# Redesigning an antibody against the S4 domain of tyrosine–tRNA ligase

The target was the S4 RNA-binding domain of Staphylococcus aureus tyrosine–tRNA ligase: TNIVEVLIETGISPSKRQAREDVNNGAIYINGERQQDVNYALAPEDKIDGEFTIIRRGKKKYFMVNYQ

The starting binder was an antibody Fv: VH: EVQLVESGGGLVQPGGSLRLSCAASGFTFSDFYMNWVRQAPGKGLEWVGEIGTKSSGSTTHYAESVKGRFTISRDDSKNSLYLQMNSLKTEDTAVYYCARFPLYSDGSDDEDERKDPWGQGTTVTVSS VL: DIVMTQTPLSLSVTPGQPASISCKSSQSLRSKQGTNFLNWVLQKPGQSPQRLIYEASNRDSGVPDRFSGSGSGTDFTLKISRVEAEDVGVYYCMQSYDLPTFGQGTKLEIK

The predicted pose of the binder on its target:
Amino acid sequence: TNIVEVLIETGISPSKRQAREDVNNGAIYINGERQQDVNYALAPEDKIDGEFTIIRRGKKKYFMVNYQ
Amino acid sequence: EVQLVESGGGLVQPGGSLRLSCAASGFTFSDFYMNWVRQAPGKGLEWVGEIGTKSSGSTTHYAESVKGRFTISRDDSKNSLYLQMNSLKTEDTAVYYCARFPLYSDGSDDEDERKDPWGQGTTVTVSS
Amino acid sequence: DIVMTQTPLSLSVTPGQPASISCKSSQSLRSKQGTNFLNWVLQKPGQSPQRLIYEASNRDSGVPDRFSGSGSGTDFTLKISRVEAEDVGVYYCMQSYDLPTFGQGTKLEIK
């Protein structure tokens, strides 16, 4: 699943245009690691216990993406 | 006061090149995506492309009709946006506008009070 | 690319009468939070374009309240409650959800 689509479907970014900016600007962290590739696809390794991913937008906004 | 002023338009033959400039003032230019939009005589508005901020890697995107022929760049130290047009075709004849299109409005009064400026346009004519 | 389709492409309106312009997008322009990334732009004769409405329904500063925008998702409407001579020009919808695209434009004339 592409990172931009994840940001849109979860509501972390409000539009595709903003999602690309958020990734390119270095504002997006996946399980604590910065992701700046707008073409990145979330891998099974990005799931904590196969159940969720923690995404941070900016300095303080944390989001839990559940796969249940 | 926010202003965008285009320049560099003129008459050029098919296959030629031309470089447009857009001088910005009245806002923090480096914080904004910048866009080129064109309008052929008697026709509607057509988005040409955009360039992102330096912090976003100055990423560019183009309309399919100009991809590979046009290049957008910016110089934040000069508050300037550029459009390099190569391999010009007669269908590139248009008034070219620079425009600031905000990425996101979160409903803040500060952002919502700013006008979304367009320049006055510069005319490019591609003709034999 | 998101395709924007406007109807009608031309309007001729008696002063004082209402006008309505429709804009339909090929995909939703609405965020999860409910924000619609749809703008209305007016180009008066001989002038540069200027934005009238942002986020589907918010008037820009200085835009008369006879202009109103509505709609969500893929269907949007611009209404002018009482058309005045200064309203002549071409109205465009523009989306900023993805790479920006414009509708074809609607020319408003006074008859």

Binder residues are marked HC (heavy chain) or LC (light chain), and all others belong to the target. Numbering is sequential along each chain. All structures and outcomes came from computational prediction, so real binding could differ.

The site centred on a helical stretch from Lys16 to Asn25 and the loop before it. Arg17 formed a salt bridge with HC Glu50 and hydrogen bonds with the backbones of HC Phe101, HC Pro102 and LC Tyr97. Nearby, Arg20 paired with LC Asp98, and Glu21 hydrogen-bonded to HC Tyr33 and HC Ser56. CDR-L1 covered Pro14 and Ser15 and reached Glu9 and Gly11.

## LC P100I

This CDR-L3 change was predicted to boost binding over the starting design. The proline had rested against Arg17, whereas isoleucine only grazed it, so the contacts did not explain the gain. Removing proline's ring may have let the backbone settle more comfortably. The variant became the working design.

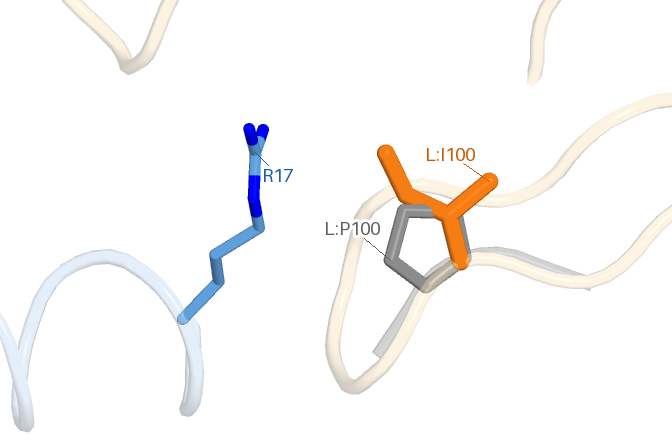
LC P100I is shown beside Arg17, with the old side chain gray, the new one orange and the target blue. Only one of the repeated predictions is pictured each time, with dashes for its possible hydrogen bonds; the text follows the consensus of the predictions, so the two can differ.

## HC S56M + LC Y97W + LC D98S

This variant scored far below the working design and was dropped. HC Ser56 in CDR-H2 had hydrogen-bonded to Glu21, while in CDR-L3, LC Tyr97 had lain against Ser15 and Lys16 and LC Asp98 had paired with Arg20. The new complex could not be placed reliably. Added bulk or the missing negative charge could have been responsible.

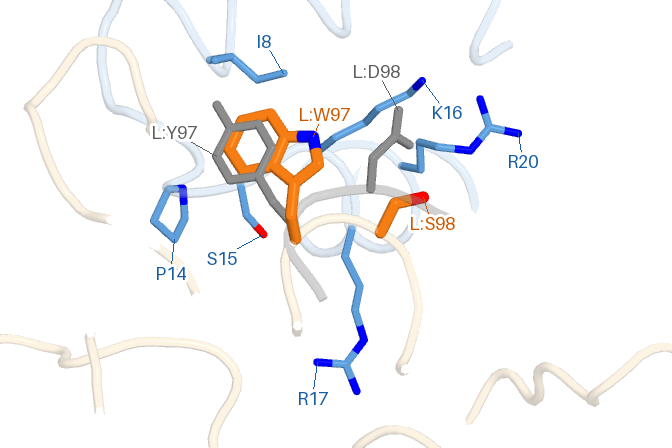
LC Y97W + LC D98S are shown with Ile8, Pro14, Ser15, Lys16, Arg17 and Arg20.

## HC P102I + HC L103V + LC S96T

Predicted binding was much weaker, and the changes were discarded. In CDR-H3, HC Pro102 had bonded to Arg17 through its backbone, and HC Leu103 had touched Arg17, Gln18 and Glu21. LC Ser96 in CDR-L3 had only brushed the target. No dependable arrangement emerged. All three replacements branch at the beta carbon, which may have distorted the loops around Arg17.

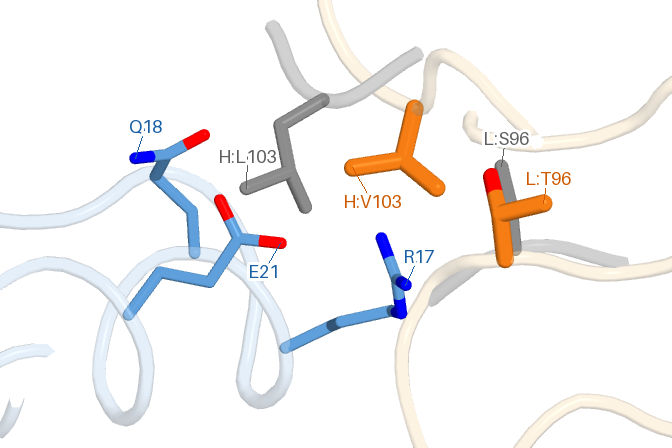
HC L103V + LC S96T are shown with Arg17, Gln18 and Glu21.

## HC E50Q + HC S56K + LC S31W

This combination was predicted to be severely damaging and was not kept. It neutralized HC Glu50, the CDR-H2 partner of Arg17, and replaced two small serines: HC Ser56 by Glu21 and LC Ser31 against Pro14. With the resulting geometry uncertain, a lost salt bridge and crowding were both plausible causes.

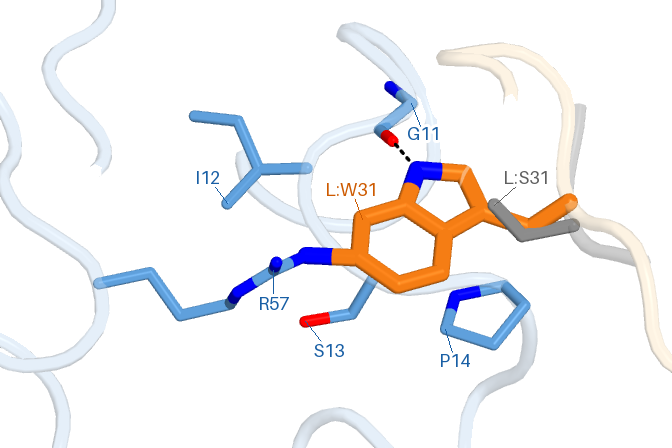
LC S31W is shown near Gly11, Ile12, Ser13, Pro14 and Arg57, with the old binder overlaid on the new pose.

## HC S55R + HC L103V + HC Y104N

The variant was predicted to bind better, and all three changes were carried forward. In CDR-H2, HC Arg55 leaned on Asn25, to which serine had hydrogen-bonded. HC Val103 kept leucine's contacts with Arg17, Gln18 and Glu21. HC Asn104 gave up tyrosine's contact with Pro14 but retained the backbone bond to Gln18.

Further along CDR-H3, HC Ser105 and HC Gly107 gained backbone hydrogen bonds to Asn25 and Arg57, respectively, and HC Asp109 formed a salt bridge with Arg57. Smaller side chains may have let the loop lie closer, although no single change could be credited.

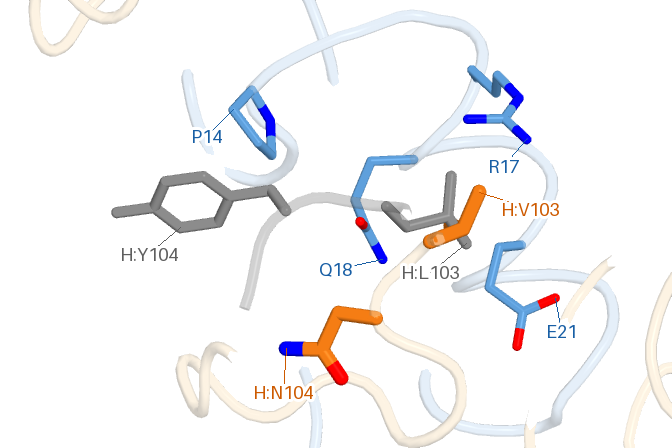
HC L103V + HC Y104N are shown with Pro14, Arg17, Gln18 and Glu21.

## HC G57R + HC P102G + HC D116E

These changes were predicted to diminish binding sharply and were left behind. Neither HC Gly57 in CDR-H2 nor HC Asp116 in CDR-H3 had made steady contact, but HC Pro102 had bonded to Arg17. Swapping rigid proline for flexible glycine may have loosened that backbone, though there was no trustworthy structure to confirm it.

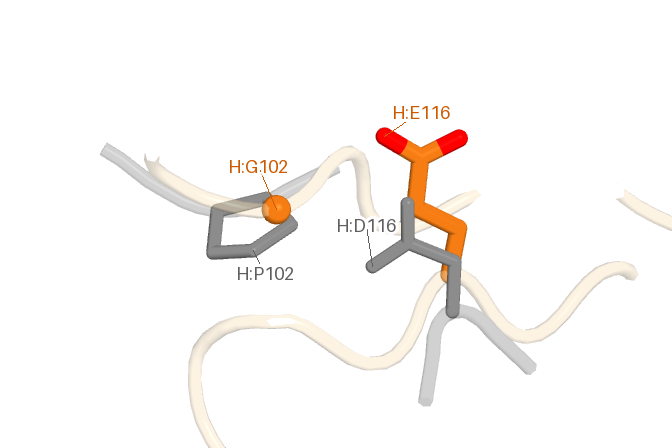
HC P102G + HC D116E are shown with no target residue close enough to draw.

## HC S105H + HC D106E + LC Q33K

The variant scored about level with the working design, which stayed in place. In CDR-H3, HC His105 traded serine's bond to Asn25 for hydrogen bonds to Gln18, Asp22 and Arg57, and HC Glu106 reached Pro14. However, LC Lys33 in CDR-L1 lost glutamine's bond to the Gly11 backbone, and HC Gly107 and HC Asp109 released Arg57. Gains and losses appeared to cancel.

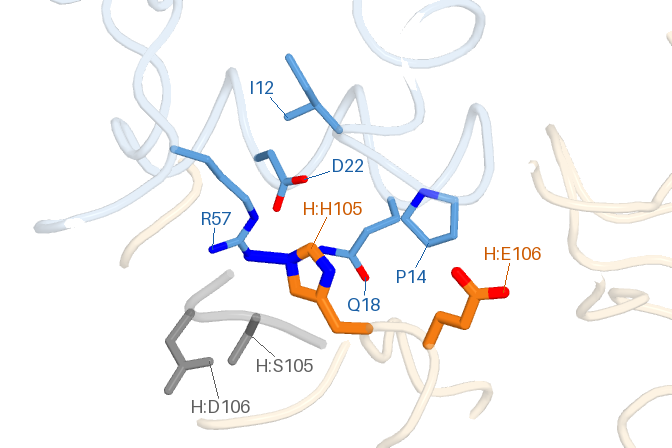
HC S105H + HC D106E are shown with Pro14, Gln18, Asp22 and Arg57, with the old binder overlaid on the new pose.

## HC S56Q + HC P102Q + HC S105Y + LC F37L

This set was predicted to bind far worse and was rejected. The original HC residues had bonded to Glu21, Arg17 and Asn25, respectively, while LC Phe37 in CDR-L1 had covered Pro14 and Ser15. Aromatic rings often sit well against proline, so leucine may have fitted poorly, but the complex was too uncertain to assign a cause.

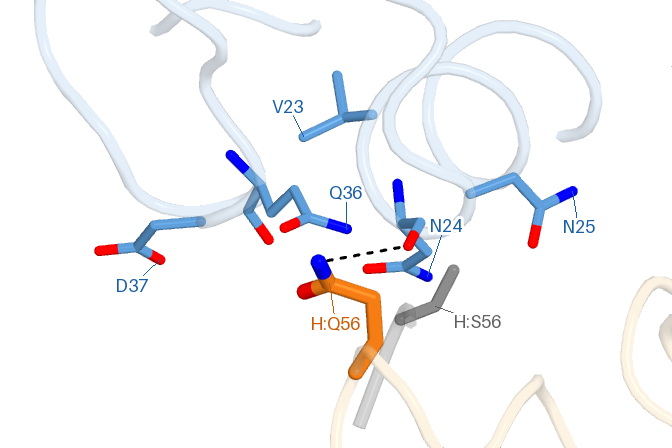
HC S56Q is shown near Asn24, Asn25 and Gln36, with the old binder overlaid on the new pose.

## HC V103L + HC G107D + LC Q33E

The changes were predicted to be tolerated, without a gain, and were not adopted. Restored HC Leu103 still touched Arg17 and Glu21, though not Gln18. HC Asp107 lost glycine's backbone bond to Arg57, and LC Glu33 lost the bond to Gly11. Neither bond seemed essential in this setting.

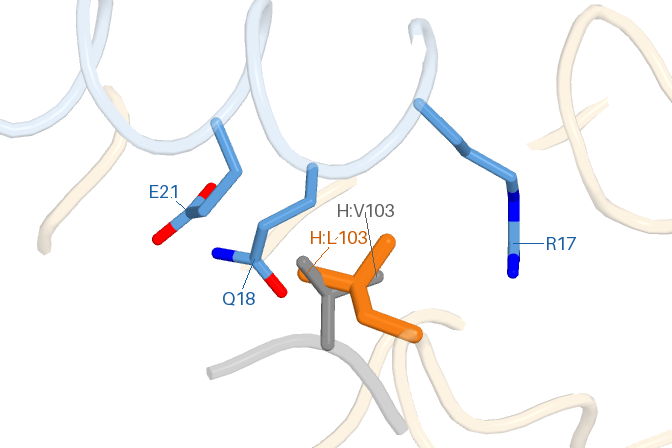
HC V103L is shown with Arg17, Gln18 and Glu21.

## HC V103D

With this single change, predicted binding was far weaker, so valine stayed. It had nestled against Arg17, Gln18 and Glu21, whereas the aspartate variant had no convincing placement. An acid near arginine can look attractive, but these polar residues also have nonpolar stems. Aspartate probably paid a penalty for shedding water there and may have repelled Glu21.

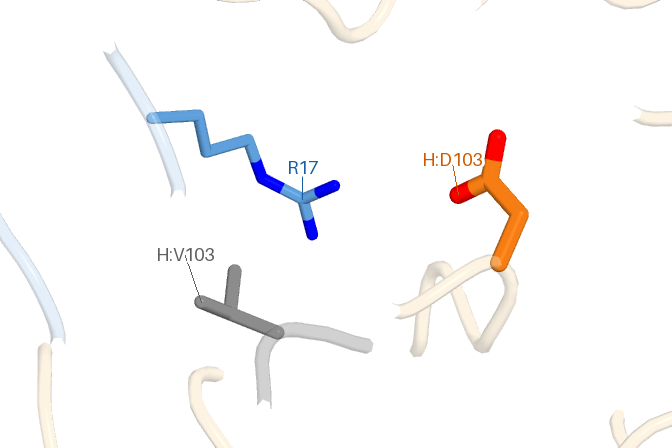
HC V103D is shown with Arg17, with the old binder overlaid on the new pose.

## HC R55H + HC F101W + HC D106Y + HC D109W

The variant scored far below the working design and was set aside. HC Arg55 had touched Asn25, HC Phe101 had bonded to Arg17, HC Asp106 had skimmed the surface, and HC Asp109 had paired with Arg57 and Lys61. The new contacts could not be established. Large rings may have crowded CDR-H3 while removing useful charge.

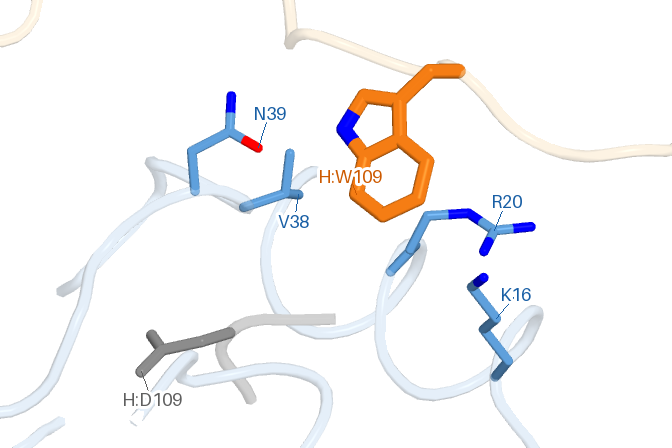
HC D109W is shown near Lys16, Arg20, Val38 and Asn39, with the old binder overlaid on the new pose.

## HC S105H + LC Q33K + LC S96D

Predicted binding was essentially unchanged, and the working design stood. HC His105 and LC Lys33 made only glancing contacts in place of the bonds to Asn25 and Gly11. LC Asp96, like serine, just brushed Ser15 and Arg17. A new contact between HC Asp106 and Pro14 may have helped offset the losses.

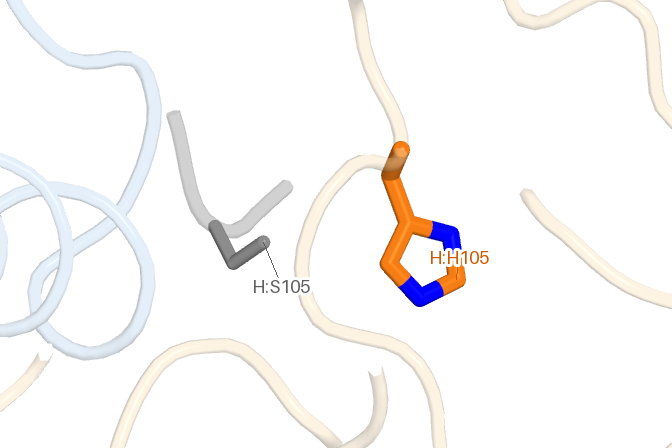
HC S105H is shown with the old binder overlaid on the new pose and no target residue close enough to draw.

## HC G57R + HC S105H + HC D106E + HC D109N

Together these changes were predicted to be advantageous, and they entered the working design. HC Glu106 settled against Pro14, whereas aspartate had only skimmed Glu21, Asn25 and Ala27. HC Arg57 gained faint contact with Asn24 and Gln36.

Yet HC His105 lost the bond to Asn25, HC Asn109 lost the salt bridges to target Arg57 and Lys61, and HC Ser56 stopped bonding to Glu21. The contacts did not account for the improvement.

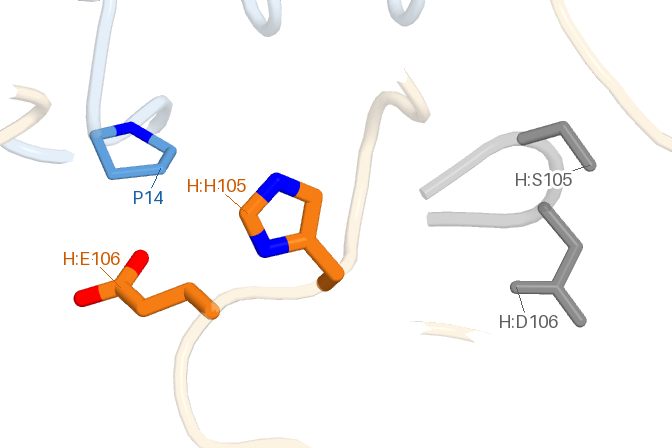
HC S105H + HC D106E are shown with Pro14, with the old binder overlaid on the new pose.

## LC Q33K

On its own, this change was predicted to diminish binding slightly, and glutamine was retained. Its hydrogen bond to the Gly11 backbone disappeared, and lysine found no steady partner. Elsewhere, HC His105 gained a bond to Arg17 while HC Asn104 lost its bond to Gln18. The small cost suggested a minor role for the Gly11 bond.

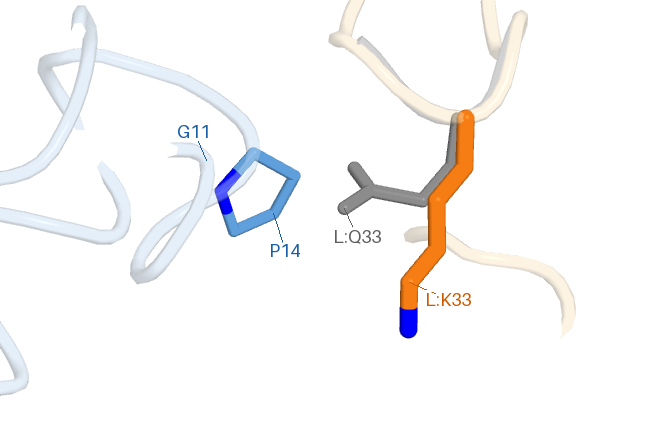
LC Q33K is shown with Gly11 and Pro14.

## The resulting design

The best design carried LC P100I + HC S55R + HC G57R + HC L103V + HC Y104N + HC S105H + HC D106E + HC D109N. It was predicted to bind far better than the start, with moderate confidence in its interface.

Its sequence was: VH: EVQLVESGGGLVQPGGSLRLSCAASGFTFSDFYMNWVRQAPGKGLEWVGEIGTKRSRSTTHYAESVKGRFTISRDDSKNSLYLQMNSLKTEDTAVYYCARFPVNHEGSNDEDERKDPWGQGTTVTVSS VL: DIVMTQTPLSLSVTPGQPASISCKSSQSLRSKQGTNFLNWVLQKPGQSPQRLIYEASNRDSGVPDRFSGSGSGTDFTLKISRVEAEDVGVYYCMQSYDLITFGQGTKLEIK

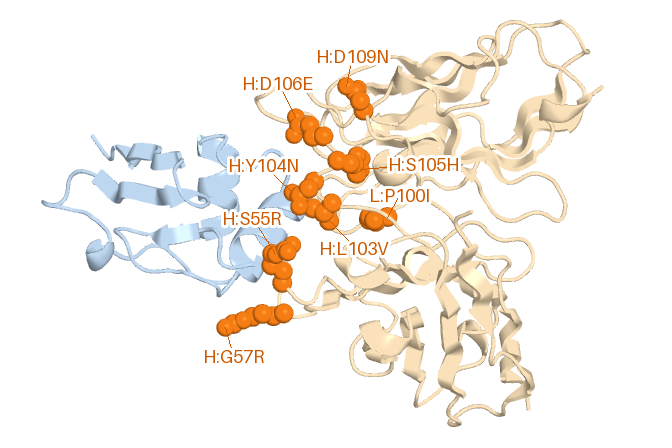
The whole complex is shown with the target pale blue, the binder pale orange and the changed side chains as orange spheres.

## What this target wants from a binder

The predictions favored acidic partners for the helix's arginines: HC Glu50 for Arg17 and LC Asp98 for Arg20. The backbones of HC Phe101 and HC Pro102 also held Arg17. Aromatic residues flanked this core, with HC Tyr33 at Glu21, and LC Phe37 and LC Tyr97 across Pro14 to Lys16.

Single changes supported isoleucine over proline at LC 100, valine over aspartate at HC 103 and, weakly, glutamine over lysine at LC 33. Leucine also served at HC 103, pointing to a need for a nonpolar side chain. HC 104 to 109 accepted varied polar residues and shifting contacts.

The predictions argued most directly against an acid at HC 103. Every variant that replaced HC Ser56 or HC Pro102, neutralized a core acid or introduced tryptophan also scored far worse. Those changes always came with others, so they remained risks to avoid rather than proven causes.